# Mutating an antibody Fv against a pentapeptide repeat protein

The target is a pentapeptide repeat-containing protein from Streptophytina.

Target sequence: MSGANFDNADLTEVVMSKAYAVGASFRGADFTNSVLDRVLFNEADLTGASFRNAVLSASTFNDANLTDTIFEDALIGYVDVQKLCRNTTLGEFTRLELGCK

Starting Fv, numbered sequentially along each chain: VH: EVQLVESGGGLVQPGGSLRLSCVASGLTSSSGLYSWVRQAPGKGLEWVSAIDLSTGSTYYSDSVKGRFTISRDSSMNTLYLQMDSLRVEDTAVYFCARQIVRGYIGFPLFTSILPYWGQGTLVTVSS VL: QSVVTQPPSVSAAPGQKVTISCSGGSFGDPYNTVSWYQQLPGTAPKLLIYDNDQRLSGIPDRFSGSKSGTSATLDITGLQTGDEADYYCGTRGSDGVSVVFGGGTKLTVL

Here is the predicted structure of the unmutated complex.
Amino acid sequence: MSGANFDNADLTEVVMSKAYAVGASFRGADFTNSVLDRVLFNEADLTGASFRNAVLSASTFNDANLTDTIFEDALIGYVDVQKLCRNTTLGEFTRLELGCK
Amino acid sequence: EVQLVESGGGLVQPGGSLRLSCVASGLTSSSGLYSWVRQAPGKGLEWVSAIDLSTGSTYYSDSVKGRFTISRDSSMNTLYLQMDSLRVEDTAVYFCARQIVRGYIGFPLFTSILPYWGQGTLVTVSS
Amino acid sequence: QSVVTQPPSVSAAPGQKVTISCSGGSFGDPYNTVSWYQQLPGTAPKLLIYDNDQRLSGIPDRFSGSKSGTSATLDITGLQTGDEADYYCGTRGSDGVSVVFGGGTKLTVL
Repeated sequence: MSGANFDNADLTEVVMSKAYAVGASFRGADFTNSVLDRVLFNEADLTGASFRNAVLSASTFNDANLTDTIFEDALIGYVDVQKLCRNTTLGEFTRLELGCK
Repeated sequence: EVQLVESGGGLVQPGGSLRLSCVASGLTSSSGLYSWVRQAPGKGLEWVSAIDLSTGSTYYSDSVKGRFTISRDSSMNTLYLQMDSLRVEDTAVYFCARQIVRGYIGFPLFTSILPYWGQGTLVTVSS
Repeated sequence: QSVVTQPPSVSAAPGQKVTISCSGGSFGDPYNTVSWYQQLPGTAPKLLIYDNDQRLSGIPDRFSGSKSGTSATLDITGLQTGDEADYYCGTRGSDGVSVVFGGGTKLTVL
């Protein structure tokens, strides 16, 4: 799915463990309640995407666009959260949701 | 940013009822946890109630259980606090707030905080 | 249900430092965090410090928090007249959702 366009897709409840999503577009995509452990979202455009209640254990977001991305109630390990917090596109409210240092 | 505007405050007699409204706007306004916090004149802050817009779960302080009901409209951008059997000690400014409750997988650091507040609406319970 | 205690008032001159204390039995659990709120006269409270010592964006570094044992503190250095306010600490209640506030501390800048 690398480089694919899933803008505004309804991806609720999908199971995509270990998926390779590098450089894909997911603008406004809805991943609510999905299982996305060990997914590579590096360089993906996730602007306005929702990961509400998603399982994101060991997933990576290096150089992803996380503008307005929702992480409410996402299941992420503490160390993974702090790695995510290095992404400069995160807004202040999202940093509070995640517990960024 | 989240913006919160309360309304519905006023003067009511003991035993009366009043419904407060809070209109939320901005990021994630249709999901998450929202609460009411009150402050009696010259007194401190007291957390009153919360609702989780995602699950519909409601929470109340012991001082208001059985008398107050928190709810939301179907649009999920307006919250209500129905206050019944009002007492003089319910006199306060009532604030609506966006609340965050979180922990982490495998690292039990637990937080409940109120990052965004409305300006409040005054409820006076007096004969 | 735990009681969170703050002194009712503190004061200091402009440019000085104050420390506002906050104590509670539940603070002994290292996983319970303490937050701090400022309420300027006639306004709603605003969050200053969360997770014991993390400043909200835009809060000057002359505000700092800490937690140790059953006690937490808010330190304010370089006091300004605009810092005159009520300050509240808060922590998670036993139901996992509620916020238990301290009684508040009135800071007077003389």

Every structure and binding effect described here is predicted by computation rather than measured.

## 1. VH Ile100Val + VH Ile105Leu

Both isoleucines sit in CDR-H3: VH Ile100 rests against target Phe93, Leu96 and Glu97, and VH Ile105 against target Leu75 and Ile76. Carrying both mutations, the binder forms a predicted interaction that roughly matches that of the parent sequence, which stays.

The valine keeps all three partners, but the leucine loses steady contact, the pose shifts, and VH Arg98 gives up its salt bridge to target Glu72. The contacts do not explain why this costs so little.

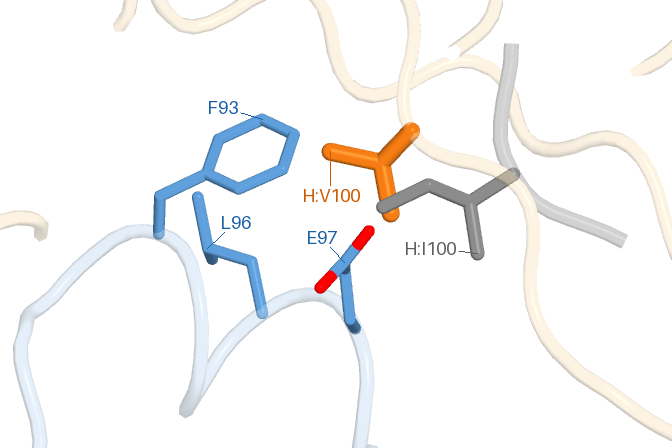
VH Ile100Val beside target Phe93, Leu96 and Glu97, with the old side chain gray, the new one orange and target residues blue. Throughout, dashed lines are the polar contacts of just the one model drawn; the description keeps to bonds found in a majority of the models.

## 2. VH Asp52Tyr + VH Tyr116Phe + VL Pro30Gly

VH Asp52, in CDR-H2, lies close to another acid, target Asp73. VH Tyr116 leans on target Phe93, while VL Pro30 has no steady partner. Against the parent sequence, this candidate is predicted to win on binding, and all three mutations are kept.

VH Tyr52 hydrogen-bonds to target Asp73 and lies against Glu72, while VH Phe116 and VL Gly30 behave like their predecessors. Relief of charge repulsion is the likeliest explanation, though no mutation is isolated here.

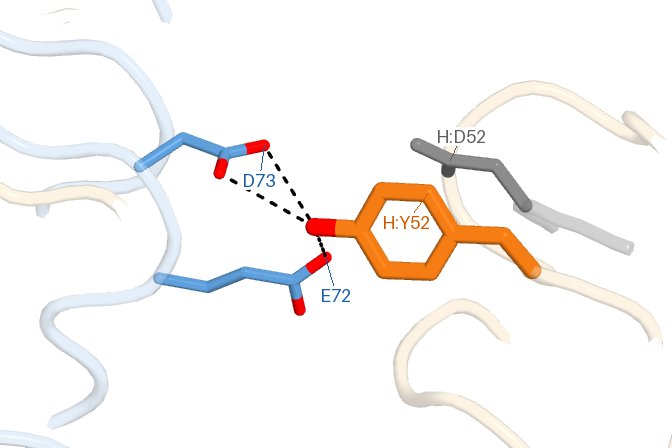
VH Asp52Tyr with target Glu72 and Asp73.

## 3. VH Arg102Leu

VH Arg102, in CDR-H3, hydrogen-bonds to the backbone of target Leu96 and touches Glu97 and Gly99. If leucine is tested here, it should come out far behind the parent sequence.

The model finds no reliable pose, so there are no new contacts to read. Leucine's side chain cannot donate a hydrogen bond, and it removes a positive charge that probably suits the carbonyls at this end of the target's helix.

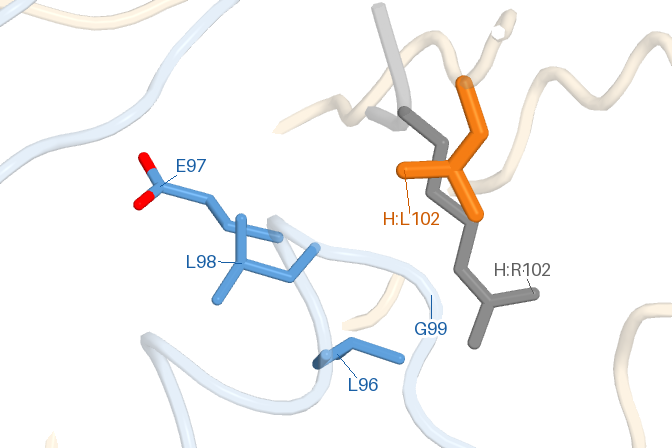
VH Arg102Leu with target Leu96 through Gly99.

## 4. VH Arg102Asn

The same arginine, which reaches the backbone of target Leu96, now gives way to a small amide. With asparagine, the modelled interaction is far weaker than that of the parent sequence.

Again the complex cannot be placed with confidence. Polarity alone seems insufficient: asparagine can donate hydrogen bonds, but has neither arginine's reach nor its charge.

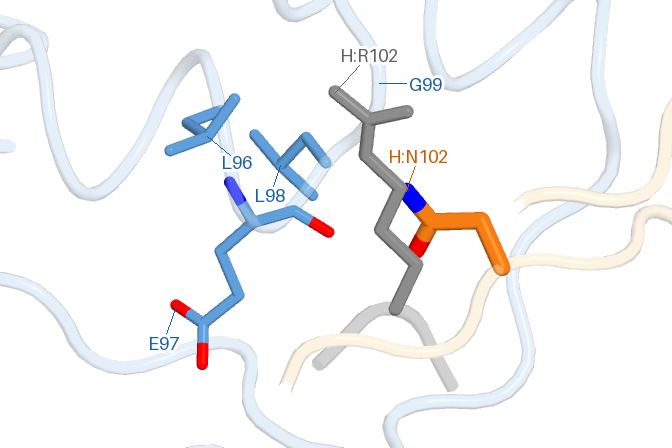
VH Arg102Asn with target Leu96 through Gly99.

## 5. VH Tyr52Phe + VH Arg102Asn + VH Phe116Leu

VH Tyr52 hydrogen-bonds to target Asp73, VH Arg102 to the backbone of target Leu96, and VH Phe116 meets target Phe93. Against the parent sequence, the trio is expected to lose heavily on binding.

No dependable pose emerges. VH Arg102Asn already does comparable damage alone, so we learn little about removing the hydroxyl at VH 52 or the ring at VH 116.

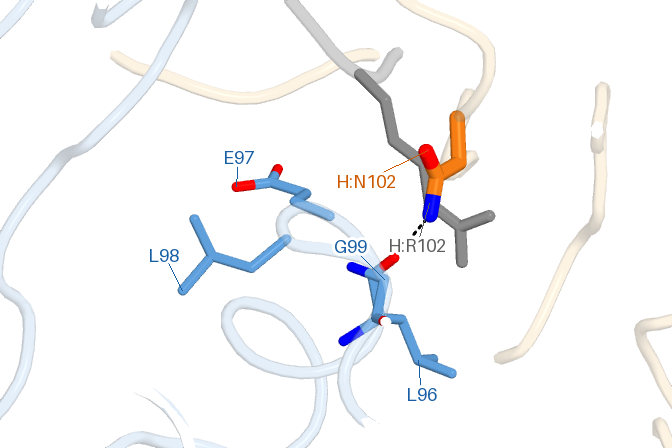
VH Arg102Asn in this candidate, near target Leu96 through Gly99.

## 6. VH Ser54Asn + VH Arg102Lys + VL Leu56Phe

VH Ser54 grazes target Arg52 and Glu72, VH Arg102 holds the backbone of target Leu96, and VL Leu56, in CDR-L2, touches target Glu92. Put to the test, this candidate should fall far behind the parent sequence.

Its pose is also unresolved. Lysine keeps the charge at VH 102, which hints that arginine's flat guanidinium group matters, but either accompanying mutation could be responsible.

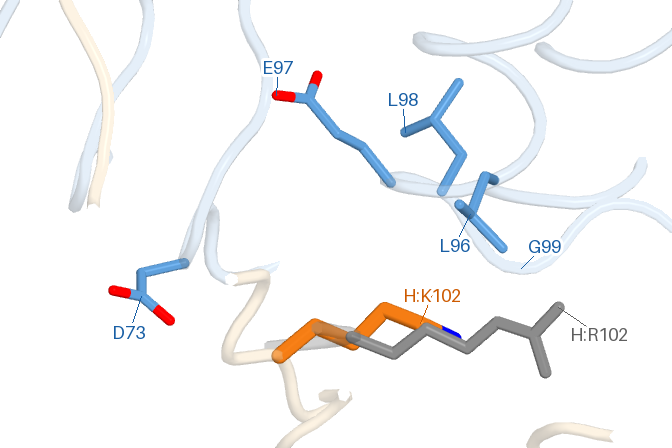
VH Arg102Lys with target Asp73 and Leu96 through Gly99.

## 7. VH Gly103Lys

VH Gly103, in CDR-H3, only brushes target Ala74. Carrying lysine, the binder forms a predicted interaction far stronger than that of the parent sequence, and the mutation is carried forward.

VH Lys103 lies along target Asp73, Ala74 and Leu75 and hydrogen-bonds to the Asp73 backbone, while its own main chain pairs with that of target Ile76. It probably fills space that glycine leaves empty, and may also make CDR-H3 less flexible.

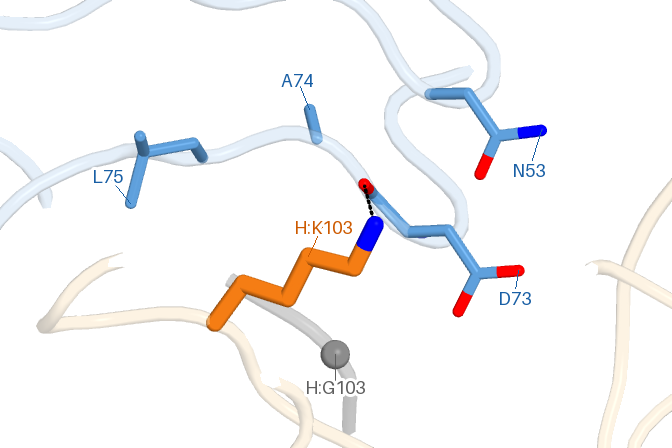
VH Gly103Lys with target Asn53, Asp73, Ala74 and Leu75.

## 8. VH Ser30Tyr + VH Arg98Lys + VH Tyr104Val

VH Ser30 skims target Arg52 and Asn53, and VH Arg98 forms salt bridges with target Glu72 and Glu97. VH Tyr104 nestles against target Tyr78 and Val81 and hydrogen-bonds to the Leu98 backbone. Against the parent sequence, this combination loses badly on computed binding.

VH Val104 retains only target Tyr78. VH Lys98 bridges to target Glu72 alone and touches Phe93, VH Tyr30 finds no steady partner, and VH Tyr52 lets go of target Asp73. Losing the long aromatic side chain at VH 104 is a plausible cause, though the effects cannot be separated.

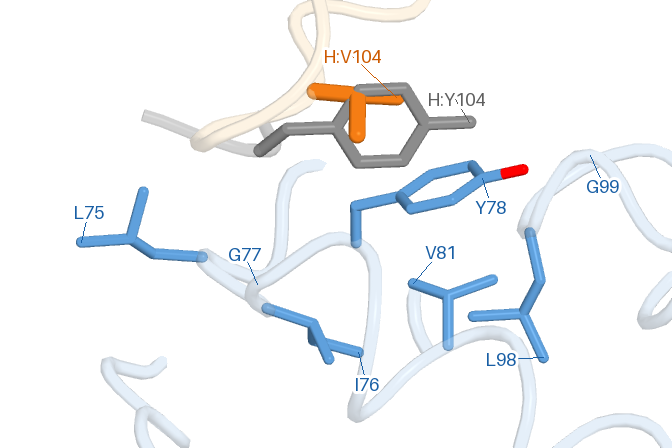
VH Tyr104Val with target residues including Tyr78, Val81 and Leu98.

## 9. VH Tyr52Asp + VH Lys103Arg + VH Phe116Tyr

VH Tyr52 and VH Lys103 both engage target Asp73, the lysine also running along Ala74 and Leu75, while VH Phe116 touches target Phe93. If tested, this candidate should come out behind the parent sequence.

VH Arg103 gains a salt bridge to target Asp73 and keeps the main-chain bond to Ile76, but leaves Ala74 and Leu75. VH Tyr116 keeps its partner. VH Asp52 again puts an acid beside target Asp73, so repulsion and lost packing may outweigh the new bridge.

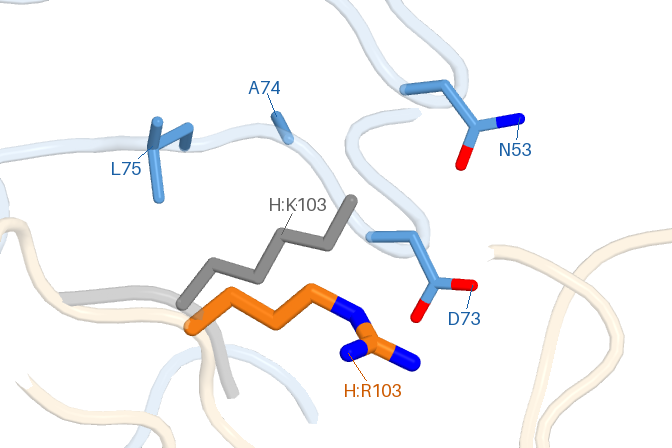
VH Lys103Arg with target Asn53, Asp73, Ala74 and Leu75.

## 10. VH Val101Ile

VH Val101, in CDR-H3, makes only glancing contact with target Asp73 and Glu97. With isoleucine, the modelled interaction about matches that of the parent sequence, which is retained.

The larger side chain merely grazes target Asp73, so its extra carbon apparently finds little to bury against.

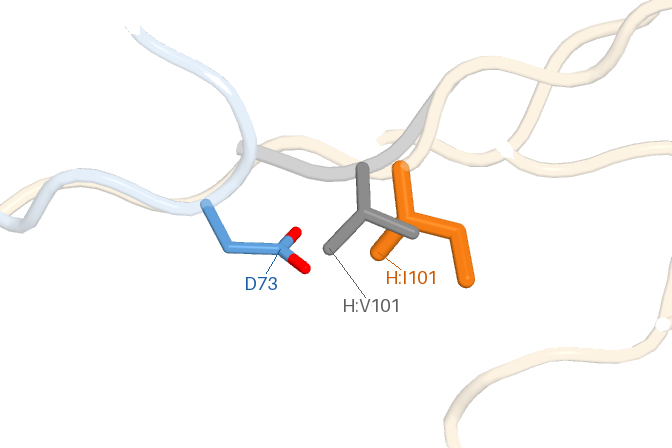
VH Val101Ile with target Asp73.

## 11. VH Ile100Val

VH Ile100, seated on target Phe93, Leu96 and Glu97, now changes alone. Against the parent sequence, valine is predicted to lose on binding by a wide margin.

VH Val100 no longer reaches target Phe93. Despite some gains elsewhere, VH Arg102 loses contacts with target Glu97 and Leu98, and VH Tyr104 with target Val81. Isoleucine may therefore help seat the whole loop. Candidate 1 tolerates valine, but in a different sequence and a shifted pose, so the cost seems to depend on context.

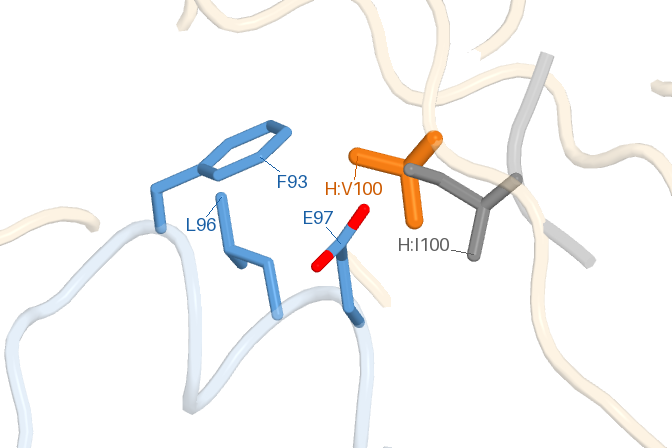
VH Ile100Val with target Phe93, Leu96 and Glu97.

## 12. VH Ser31Arg + VH Gly32Tyr + VH Ile100Leu

In CDR-H1, VH Ser31 hydrogen-bonds to target Arg52 and Glu72, and the VH Gly32 backbone to target Asp73. VH Ile100 sits on the target helix around Phe93. In a test, this candidate should trail the parent sequence by a long way.

The model settles on no convincing pose. Two bulky replacements may crowd CDR-H1, and leucine's different branching may fit the helix poorly.

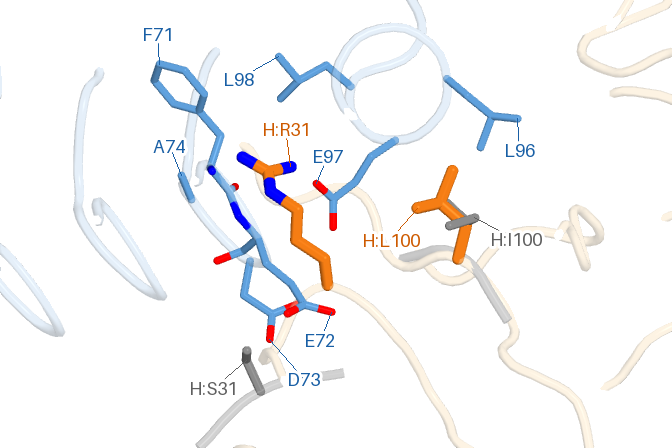
VH Ser31Arg + VH Ile100Leu, superposed on the earlier pose, with target Phe71 through Ala74 and Leu96 through Leu98.

## 13. VH Ser31Asp + VH Ile100Leu

Again VH Ser31 starts bonded to target Arg52 and Glu72, and VH Ile100 against target Phe93, Leu96 and Glu97. Carrying this pair, the binder forms a computed interaction far weaker than that of the parent sequence.

The pose remains uncertain. Aspartate could be repelled by target Glu72 and Asp73, but VH Ile100Leu, shared with the previous candidate, is equally suspect.

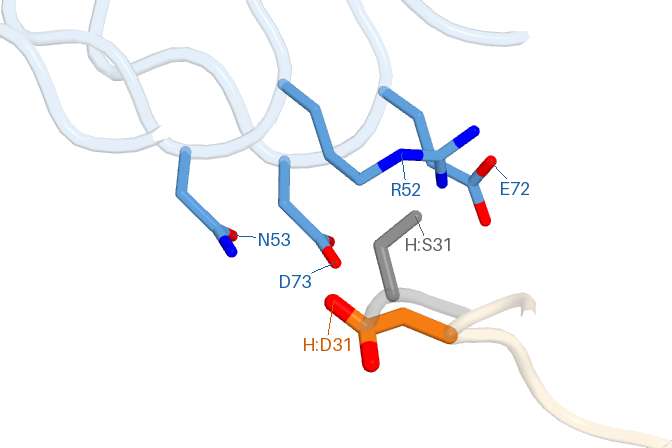
VH Ser31Asp with target Arg52, Asn53, Glu72 and Asp73.

## 14. VH Tyr52Lys + VH Leu109Met

VH Tyr52 touches and hydrogen-bonds to target Asp73, while VH Leu109, in CDR-H3, makes no lasting contact. Against the parent sequence, the pair is expected to win on binding, and both mutations are adopted.

VH Lys52 forms a salt bridge with target Asp73, and VH Met109 reaches target Tyr78. VH Ser54 now engages target Arg52 and Glu72, although VH Ser31 loses its bond to that arginine. Complementary charge and flexible hydrophobic packing could both contribute.

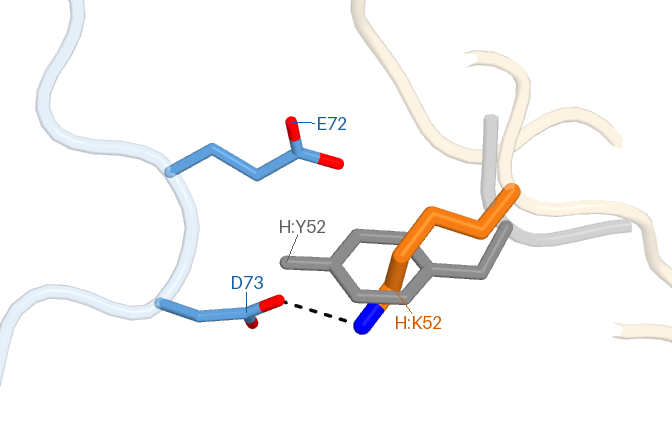
VH Tyr52Lys, with the two binders superposed, beside target Glu72 and Asp73.

## 15. VH Ser31Arg + VH Phe107Trp + VH Pro115Thr

VH Ser31 hydrogen-bonds to target Glu72, VH Phe107 lies against target Tyr78, and VH Pro115 against target Leu96. If tested, these mutations should leave the binder behind the parent sequence.

VH Arg31 makes extensive contacts, including hydrogen bonds to target Thr69 and Thr94 and a salt bridge to Glu97. VH Trp107 stays on target Tyr78. However, VH Thr115 scarcely reaches target Leu96, and VH Phe116 leaves target Phe93. The added polar contacts apparently cannot repay the lost hydrophobic ones.

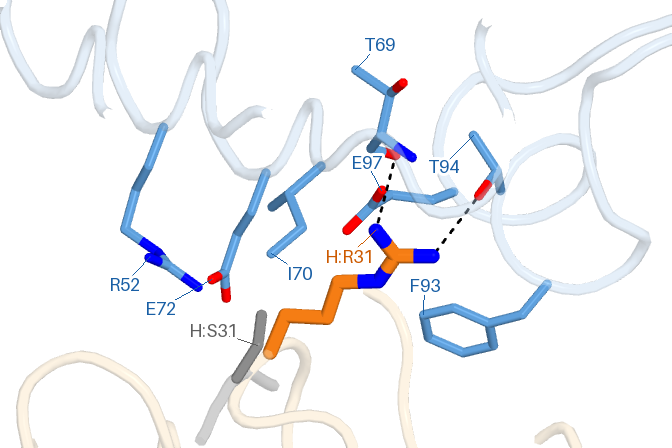
VH Ser31Arg with target residues including Thr69, Glu72, Thr94 and Glu97.

## 16. VH Leu27Phe

VH Leu27, in CDR-H1, has no consistent contact with the target. With phenylalanine, the predicted interaction is about equal to that of the parent sequence, so leucine stays.

The ring finds no partner either, which suggests that this position lies outside the working interface.

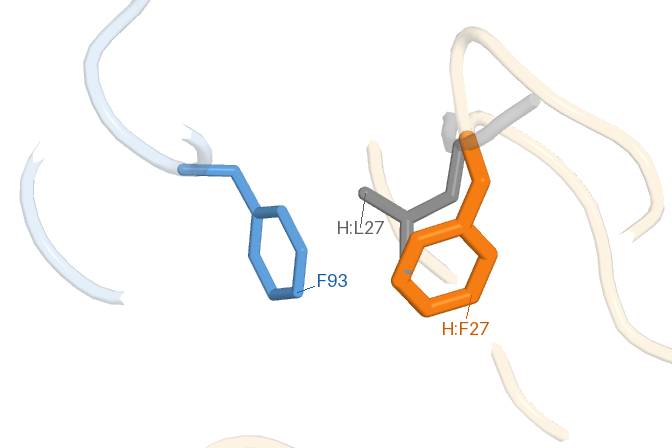
VH Leu27Phe with target Phe93.

## 17. VH Ser54Gly

VH Ser54, in CDR-H2, rests on target Arg52 and hydrogen-bonds to Glu72. Against the parent sequence, glycine roughly ties on predicted binding and is not adopted.

The hydrogen bond disappears, contact with target Arg52 becomes marginal, and VH Met109 leaves target Tyr78. These contacts seem to add little, which indirectly favors the lysine as the source of the gain in candidate 14.

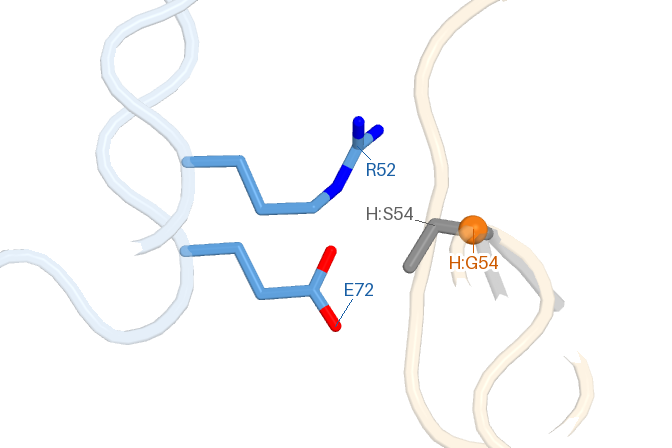
VH Ser54Gly with target Arg52 and Glu72.

## 18. VH Arg98Ala

VH Arg98, at the base of CDR-H3, now lies against target Phe93. If alanine is tested, it should come out behind the parent sequence.

VH Ala98 makes no steady contact, and VH Phe116 moves from target Phe93 to Leu96. The long arginine probably helps cover that target ring, and its charge may suit the nearby acids.

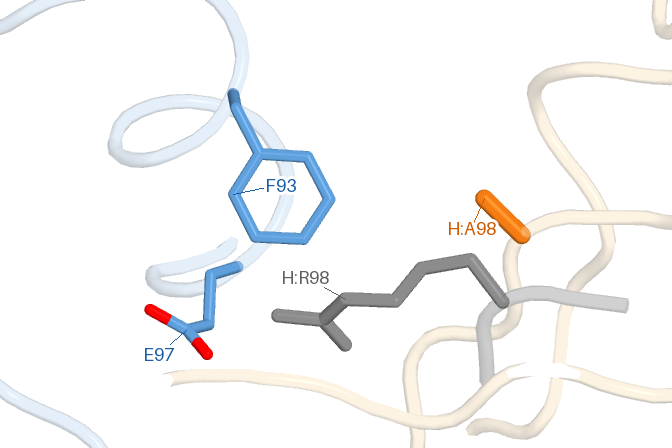
VH Arg98Ala with target Phe93 and Glu97.

## The resulting design and what the target wants

Candidate 14 is the best overall, predicted to bind far better than the start and modelled with a confident interface. It carries VH Asp52Lys + VH Gly103Lys + VH Leu109Met + VH Tyr116Phe + VL Pro30Gly.

Final sequence: VH: EVQLVESGGGLVQPGGSLRLSCVASGLTSSSGLYSWVRQAPGKGLEWVSAIKLSTGSTYYSDSVKGRFTISRDSSMNTLYLQMDSLRVEDTAVYFCARQIVRKYIGFPMFTSILPFWGQGTLVTVSS VL: QSVVTQPPSVSAAPGQKVTISCSGGSFGDGYNTVSWYQQLPGTAPKLLIYDNDQRLSGIPDRFSGSKSGTSATLDITGLQTGDEADYYCGTRGSDGVSVVFGGGTKLTVL

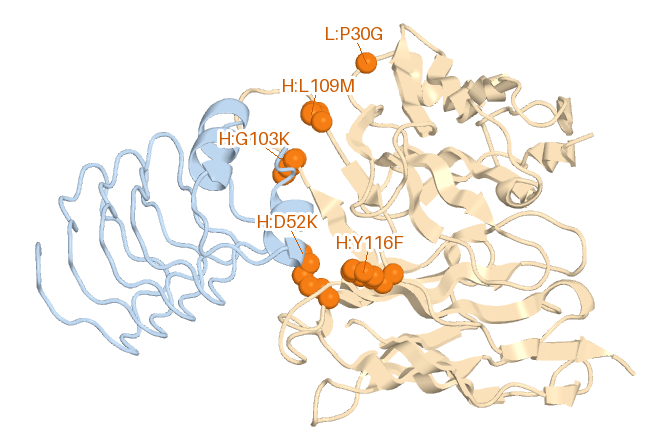
The whole final complex, with the target pale blue, the binder pale orange and side chains that differ from the start as orange spheres.

Along the target loop from Glu72 to Ile76, the predictions favor a hydrogen-bond donor at VH 52, preferably lysine, facing target Asp73. They also favor lysine at VH 103, the one gain isolated to a single mutation, although its initial contacts are not among the steady ones in the final model.

Around target Phe93 through Gly99, they favor isoleucine at VH 100 for hydrophobic fit and arginine at VH 102 for backbone hydrogen bonds, supported by VH Arg98 and probably VH Pro115 and an aromatic ring at VH 116. Tyrosine at VH 104 appears well suited to target Tyr78 and Val81.

They argue against replacing VH Arg102 or shortening VH Ile100 or VH Arg98. Less certainly, since the evidence comes from combined mutations, they disfavor an acid at VH 52, a charged residue at VH 31 and a small one at VH 104.